Interviewer: This site on the bacterial Co2+/Mg2+ efflux protein ApaG poses a mixed chemical problem: its strands and loops set hydrophobic side chains beside hydroxyls, charges and backbone groups that need partners when water is displaced.

The target sequence is: MLCYSDRVGILETEHYSLEAEGLRITVFPEYIAEDSNPSEDTFAFSYTITIENRSGVDVQLLERHWMIFSGGTHMAEVVAPGIYGQQPMILREDIFEYTSTATIRDPIGRMEGSYTFRTSEGKFREIPIPSFDLHYPVVFH

The starting minibinder, 88 residues long, is: MSEKVKEIIEVLENNDEILDVFIEVIKEQGLDEYEGEAFILDDDDNRAVLIYKLKDVEGSEEVIELLEEMAAWELFMLAEEVYEEFLK

In silico complex, binder last:
């Protein structure tokens, strides 16, 4: 079986999913060619995140905490309130979705992190996102 | 360096009101803790917040037009340059 010689990578979209404490988080990253400039070593990606609330209580997204890796030569850490300056309420049985972007210096990177939620009962929950990769698509032939 | 980045930097050098908005956004988003190396920025958030705050500042129309036209790689370079020139 010799099909490996025709490929360096796979040009495709991926999704990542994780459920914790009744909150299901799905991340869908995508390379954005028109927003990138490989000759300047800048690689742009979008990621669409859905948060499905199966926890049985309403939750408010208060904070996101991201760790960002570009090729493994540098690490960035972002702690920010909410999303776009908003702290949305996600009602029980509801789904919240948003798309955002990241630009890195390497064709390969990774993001890890968590959200901090507050329940309608006043309790805090820190929910991890699924760790996800950022890939510049490489297609031979 | 992108010509749009150069044009915006020149405006920031000569207009303290516009510069103050950029600095405010950079600090609110925690961008002043990043170096211009291999960093990841939530650039759609930053662009949207910048434009929202700039719309109330006289003389900002051209900067807003440039921000709206920039590709993500140009916004990345802009953030690096603002950090290097005004915050570092």
């Amino acid at each position: 079986m010799l099909c490996y010689s025709d490929r360096v990578g796979i040009l495709e979209t991926e999704h990542y999913s994780l459920e914790a404490e009744g909150l299901r988080i799905t991340v869908f990253p995508e390379y954005i060619a028109e927003d990138s400039n490989p000759s300047e070593d800048t690689f742009a990606f979008s990621y669409t995140i859905t948060i499905e609330n199966r926890s049985g209580v309403d939750v408010q997204l208060l904070e996101r905490h991201w760790m960002i890796f570009s090729g493994g030569t540098h690490m960035a850490e972002v702690v920010a309130p909410g999303i776009y300056g908003q702290q949305p309420m996600i009602l029980r049985e509801d789904i919240f979705e948003y798309t955002s972007t990241a630009t890195i210096r390497d064709p390969i990177g990774r993001m890890e992190g968590s959200y901090t939620f507050r329940t309608s009962e006043g309790k805090f929950r820190e929910i991890p996102i699924p760790s996800f990769d950022l890939h510049y698509p490489v297609v031979f032939h | 360096m992108s010509e749009k980045v150069k044009e915006i930097i020149e405006v920031l050098e000569n207009n303290d009101e516009i510069l103050d908005v950029f600095i405010e956004v950079i600090k609110e988003q925690g961008l002043d803790e990043y170096e211009g190396e291999a960093f990841i920025l939530d650039d759609d958030d930053n662009r949207a917040v910048l434009i929202y705050k700039l719309k109330d500042v006289e003389g900002s129309e051209e900067v807003i037009e440039l921000l709206e036209e920039m590709a993500a790689w140009e916004l990345f370079m802009l953030a690096e340059e603002v950090y290097e020139e005004f915050l570092k």

How do they meet?

Designer: Every structure and outcome here is a computed prediction, and none comes from an assay. Binder residues D42 and D45 form salt bridges with target R64, while D43 and D44 hydrogen-bond to target T101. In a later binder helix, A72 and W73 meet target D35, and F76 and E80 reach target R105. Residues I don't assign to the target are the binder's.

Interviewer: What does F76W do in that helix?

Designer: It is predicted to impair binding, so the starting design remains the incumbent. F76 rests against target T42, T103 and R105, whereas the tryptophan candidate has no reliable placement on the target. The larger ring may not fit that surface.

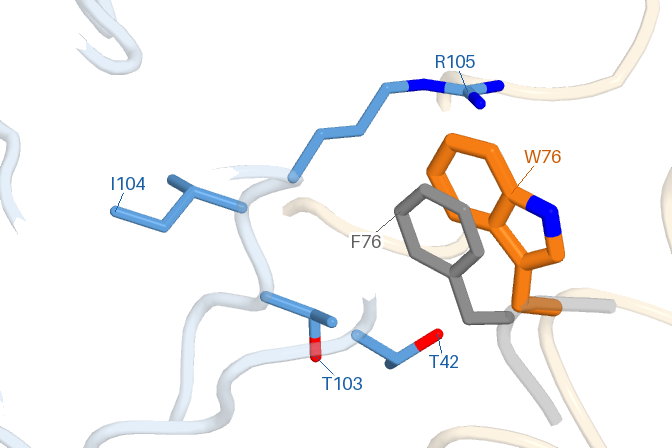
F76W near target T42, T103 and R105, with the old side chain gray, the new one orange and target residues blue. The close-ups each come from a single predicted structure, whose polar contacts are dashed; the description keeps to bonds found in a majority of the models.

Interviewer: And E37K/F76Q?

Designer: That pair is predicted to be neutral, and the incumbent stays. Helical E37 only grazes the target, and lysine makes no lasting contact. Q76 keeps target T103 but loses T42 and R105, the binder shifts, and D43 loses a hydrogen bond to target T101. The contacts don't explain why these losses cost so little.

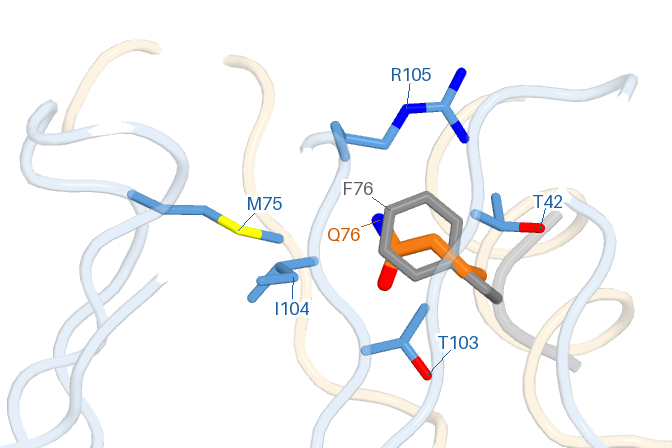
F76Q beside target T42, T103 and R105.

Interviewer: How does I40V/D43Q fare?

Designer: It is strongly favored by the calculation and becomes the incumbent. Both positions are helical. Where I40 skims the surface, V40 nestles against target I68, M75 and A76 and makes a backbone hydrogen bond with target T103. D43 bonds only to target T101; Q43 holds that residue's backbone, lies against target A102 and also hydrogen-bonds to target T103. Nearby, Q29 and D42 gain contacts with target R64. A smaller residue may let the backbone approach while the longer amide reaches new partners, though this candidate cannot divide the credit.

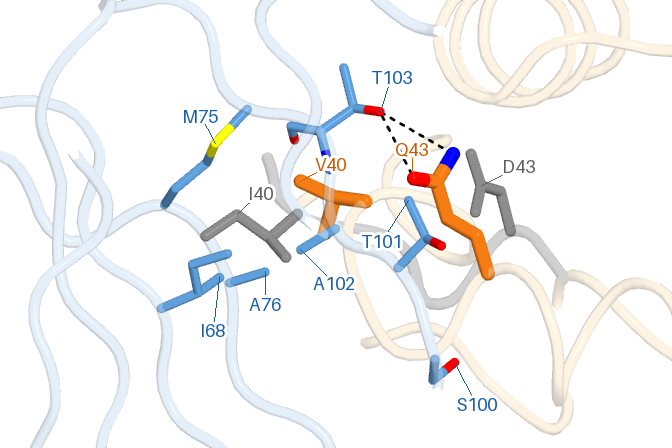
I40V/D43Q among target I68, M75, A76 and S100 through T103.

Interviewer: What about D42H, in the loop between them?

Designer: The substitution is predicted to be beneficial and is carried forward. Histidine gives up the salt bridge to target R64 but hydrogen-bonds to it, keeps the bonds to target Y47 and T101, and adds packing against target Y47 and W66. A polar ring probably suits this aromatic patch better than a carboxylate, even though Q29 and L41 each lose a contact.

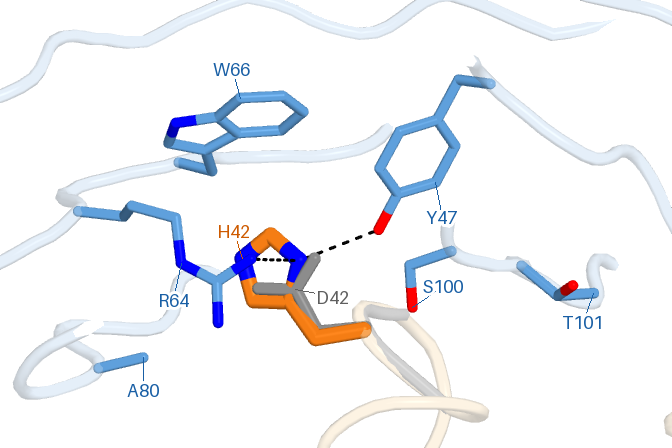
D42H with target Y47, R64, W66 and T101.

Interviewer: What comes of Q29Y/W73Y?

Designer: This candidate is much less likely to bind, by the model. Helical position 29 goes from glancing contacts to resting on target P81. Y73 keeps the backbone bond to target D35 but lacks tryptophan's reach to target T42, and V40, L41 and Q43 all shed contacts. Either substitution could be unsettling that central segment.

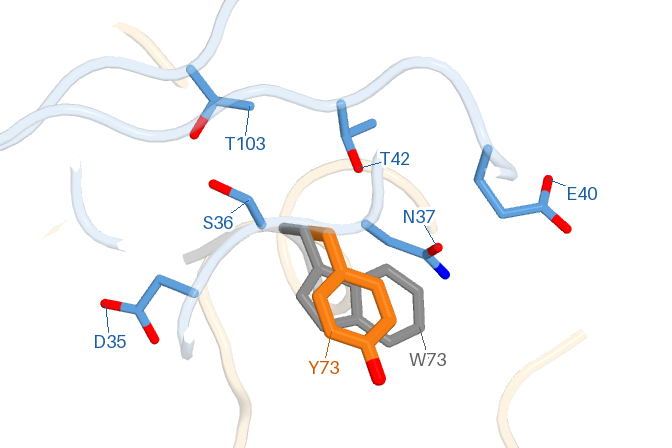
W73Y alongside target D35, S36, N37 and T42.

Interviewer: Suppose the substitutions are Y34K/F76Q?

Designer: They are predicted to be severely damaging. In the incumbent, loop residue Y34 lies against target E77 and bonds to its backbone, while F76 covers target T42, M75, T103 and R105. Without these rings, no dependable complex emerges. F76Q is tolerated in the earlier pair, which casts suspicion on Y34K, but the background differs.

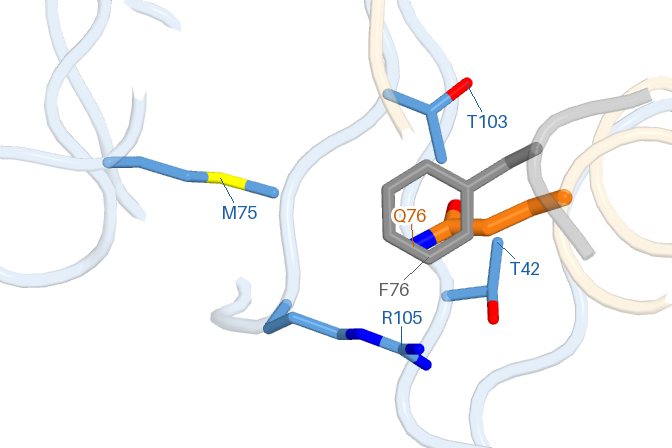
F76Q with target T42, M75, T103 and R105.

Interviewer: What happens with Q43V alone?

Designer: The calculation strongly disfavors it. Q43 runs along the target strand from S100 to T103, and with valine the binder finds no convincing position. A short, branched hydrocarbon cannot supply the amide's hydrogen bonds to target T103, which likely matters.

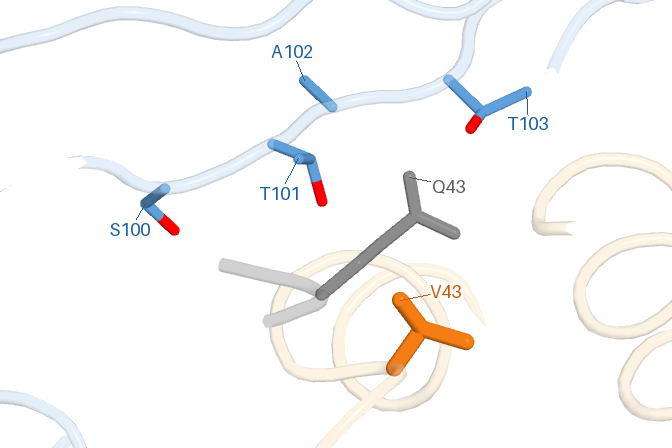
Q43V against target S100, T101, A102 and T103.

Interviewer: And E37D/L41Y, within one helix?

Designer: Binding is predicted to be greatly impaired. E37 is peripheral, but L41 sits among target W66, V78 and M111, and the candidate's bound arrangement is uncertain. Tyrosine may be too large and polar for that hydrophobic spot, although its effect isn't isolated.

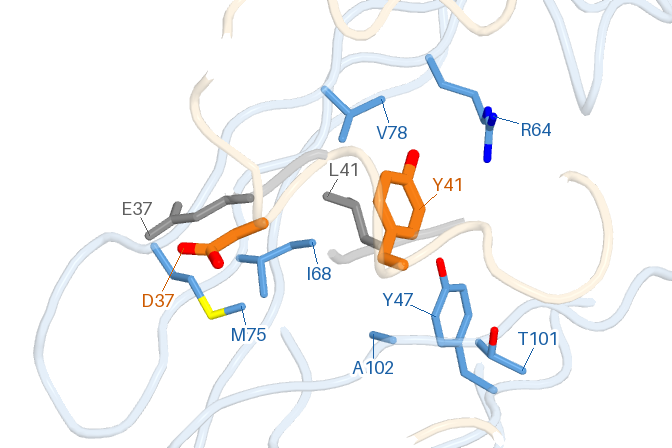
E37D/L41Y near target Y47, R64, I68, M75 and V78.

Interviewer: How is E28P judged?

Designer: It is predicted to be highly deleterious. E28 has no persistent target contact, yet the proline candidate cannot be placed with confidence. Proline lacks the backbone hydrogen that a helix uses, so I infer harm to the binder's own fold.

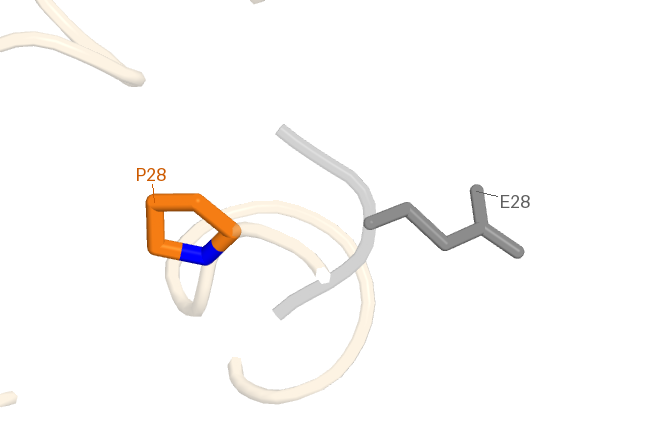
E28P laid onto the incumbent's pose, with no target residue close enough to draw.

Interviewer: Where does G30N/A48K come out?

Designer: It is heavily disfavored by the calculation. In its loop, N30 merely brushes target E77 and V79, where glycine has no stable contact. Helical A48 leans on target Y84, and lysine loses that. V40 also loses its backbone bond to target T103, suggesting that the disturbance spreads.

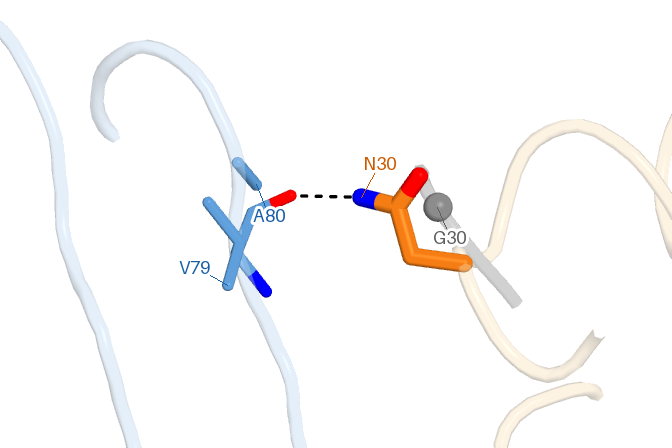
G30N next to target V79 and A80.

Interviewer: What about A48S/A72S?

Designer: Together they are predicted to be very damaging. S72 adds a hydrogen bond to target D35, but S48 scarcely reaches target Y84, and D44 and D45 lose bonds to target T101 and S100, respectively. The added contacts apparently fail to offset a looser hold on that strand.

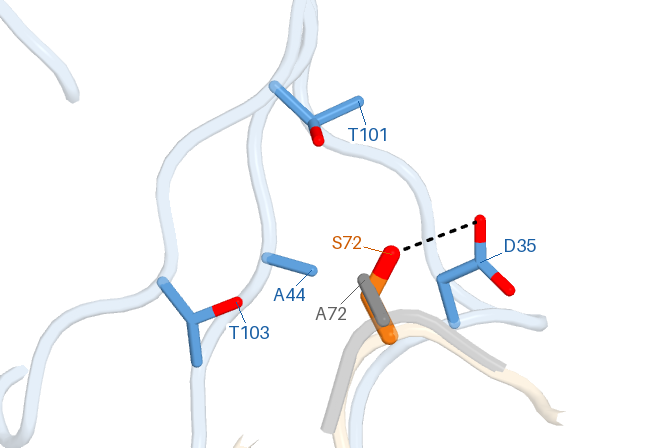
A72S with target D35, A44, T101 and T103.

Interviewer: What is the prediction for E37D/Q43L?

Designer: The model makes it far less likely to bind. No trustworthy pose remains. E37 contributes little contact, whereas leucine removes the amide that Q43 offers target T103. That reading agrees with Q43V, though E37D could contribute.

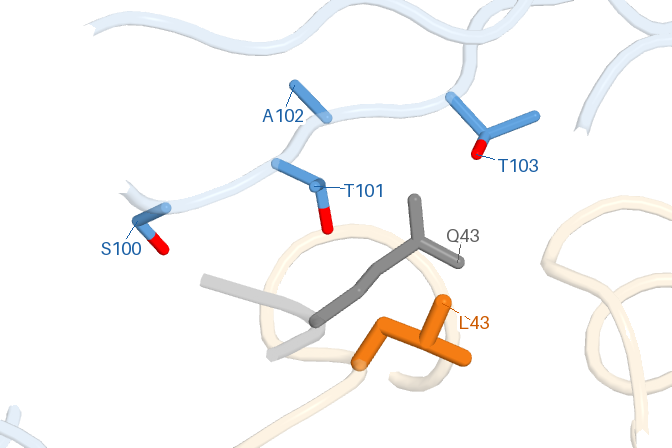
Q43L beside target S100 through T103.

Interviewer: And V40I, restoring the original residue?

Designer: It is predicted to impair binding sharply. Isoleucine keeps the backbone bond to target T103 and the contacts with target I68 and M75, trading packing on target A76 for T103. Those small changes don't explain so large a penalty; the extra bulk may strain a close approach.

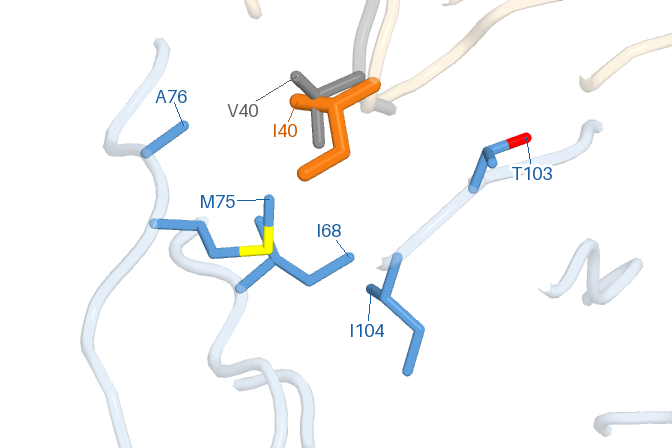
V40I among target I68, M75, A76 and T103.

Interviewer: How does V40N/A72G compare?

Designer: It is predicted to be advantageous and becomes the incumbent, retaining H42 and Q43. N40 and G72 both give up packing but keep their backbone bonds, to target T103 and D35 respectively. Y34 gains target H74 and M75, and L41 gains target M67, although Q43 loses some contacts. Perhaps these positions serve mainly through their backbones, and the changes let other residues settle. Neither substitution earns the credit alone.

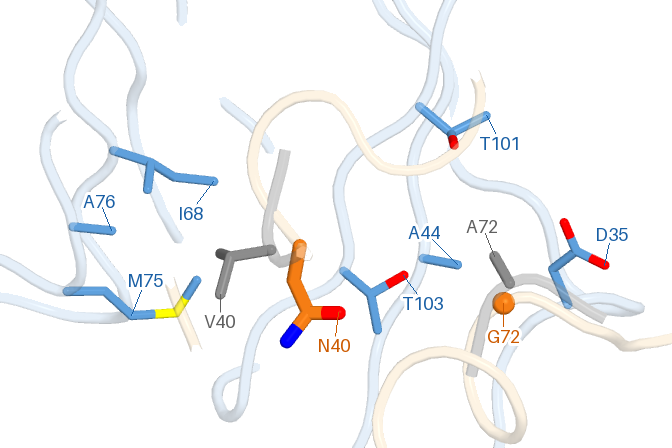
V40N/A72G near target D35, I68, M75, A76 and T103.

Interviewer: What does A38R do?

Designer: The calculation disfavors it by a wide margin. Helical A38 lightly touches target A76 and V78, and arginine leaves no credible docking. There is probably little room for a long, charged side chain by this hydrophobic surface.

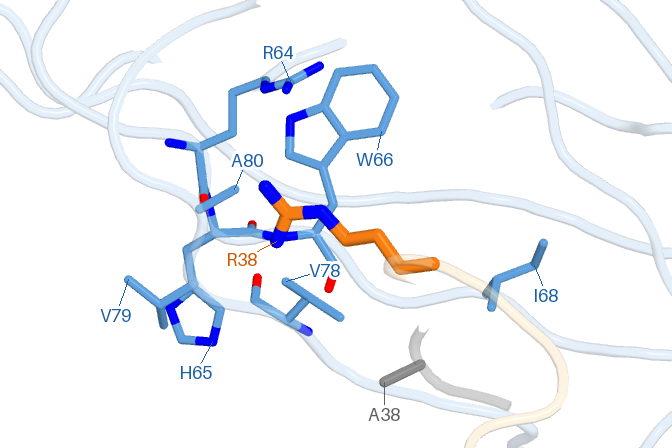
A38R laid onto the incumbent's pose, near target R64, W66, I68 and V78.

Interviewer: And Y34M?

Designer: That is predicted to be deleterious. Tyrosine spreads across target H74, M75, A76 and E77, while methionine only skims target M75. L31 picks up target V78, but a flexible chain seems a poor replacement for the broad ring.

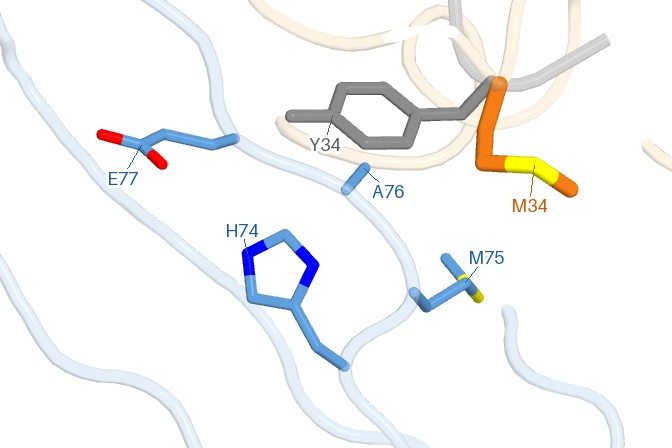
Y34M along target H74, M75, A76 and E77.

Interviewer: How about Q29L/A71Y?

Designer: The pair is much less likely to bind, by the model. Position 29 remains marginal, and loop residue 71 extends its contact from target D35 to E34 as well. Meanwhile Y34, L41 and D44 lose packing on target M75, M67 and T101, respectively. Contact gained at the rim may come at the center's expense.

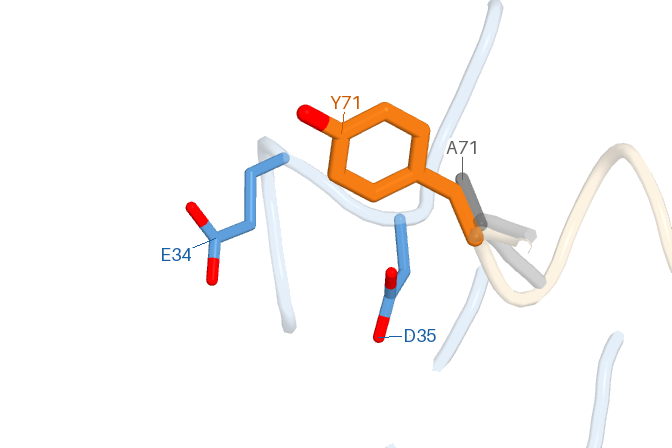
A71Y beside target E34 and D35.

Interviewer: What follows from G72Y/E80Y?

Designer: It is predicted to be severely deleterious. Y72 keeps the backbone bond and adds packing against target I32, D35 and T101, but Y80 forfeits the salt bridge to target R105, and D44 loses its backbone bond to target T101. Crowding, the missing charge or both could be responsible.

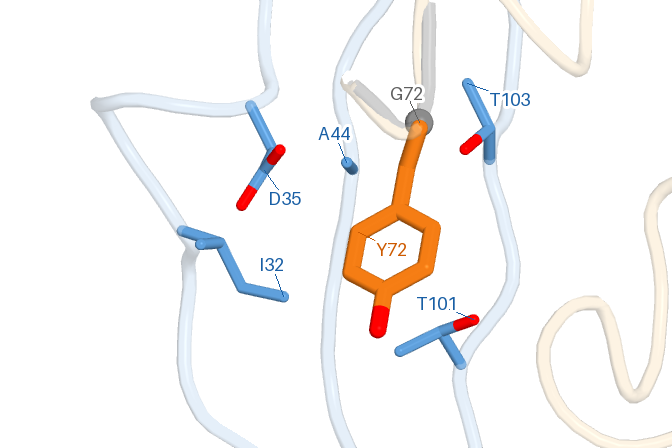
G72Y with target I32, D35 and T101.

Interviewer: And A38G/G72S?

Designer: This candidate is strongly disfavored by the calculation. G38 grazes target A76 and V78 much as alanine does, while S72 replaces the backbone bond to target D35 with a side-chain bond and packing. Glycine may loosen the helix at 38, or serine may displace the backbone at 72; the contacts don't settle it.

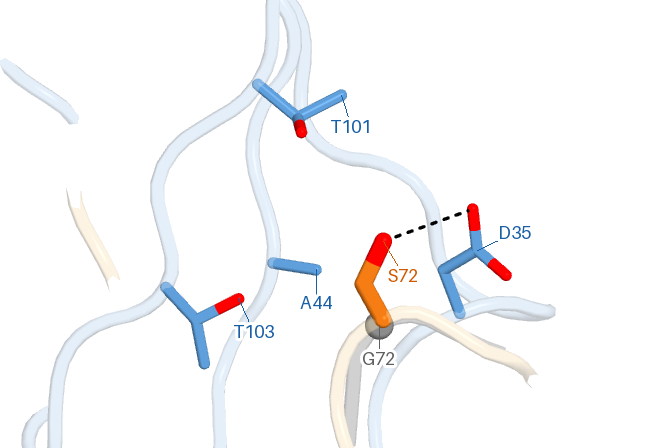
G72S near target D35, A44, T101 and T103.

Interviewer: Which design stands best overall?

Designer: The one carrying I40N/D42H/D43Q/A72G, which is far more likely to bind than the start, by the model, and has a confidently predicted interface.

Its sequence is: MSEKVKEIIEVLENNDEILDVFIEVIKEQGLDEYEGEAFNLHQDDNRAVLIYKLKDVEGSEEVIELLEEMAGWELFMLAEEVYEEFLK

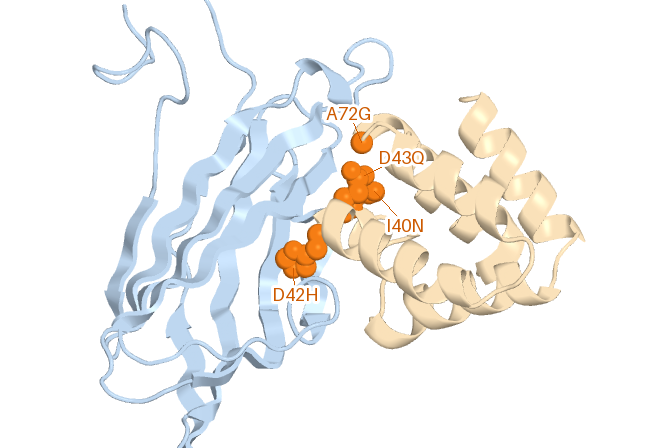
The whole final complex, with the target pale blue, the binder pale orange and side chains that differ from the start as orange spheres.

Interviewer: What does this target want from a binder?

Designer: The predictions favor a central segment whose backbone hydrogen-bonds to target T101 and T103. Within it, they favor asparagine or valine over isoleucine at 40, leucine at 41 for the hydrophobic patch, histidine at 42 against target Y47, R64 and W66, and glutamine at 43 to reach target T103. D44, D45 and a small A48 cover target Y84, with D45 also pairing with target R64.

Around that center, they favor an aromatic Y34 over target H74 to E77, W73 by target D35 to N37, F76 near target T103, and an acidic E80 opposite target R105. Glycine or alanine suits 72, although the evidence at 41, 48, 72, 73 and 80 comes only from paired substitutions. They argue against hydrocarbon side chains at 43, arginine at 38, tryptophan at 76, proline in the helix at 28, and extra rim contacts that come with a looser center.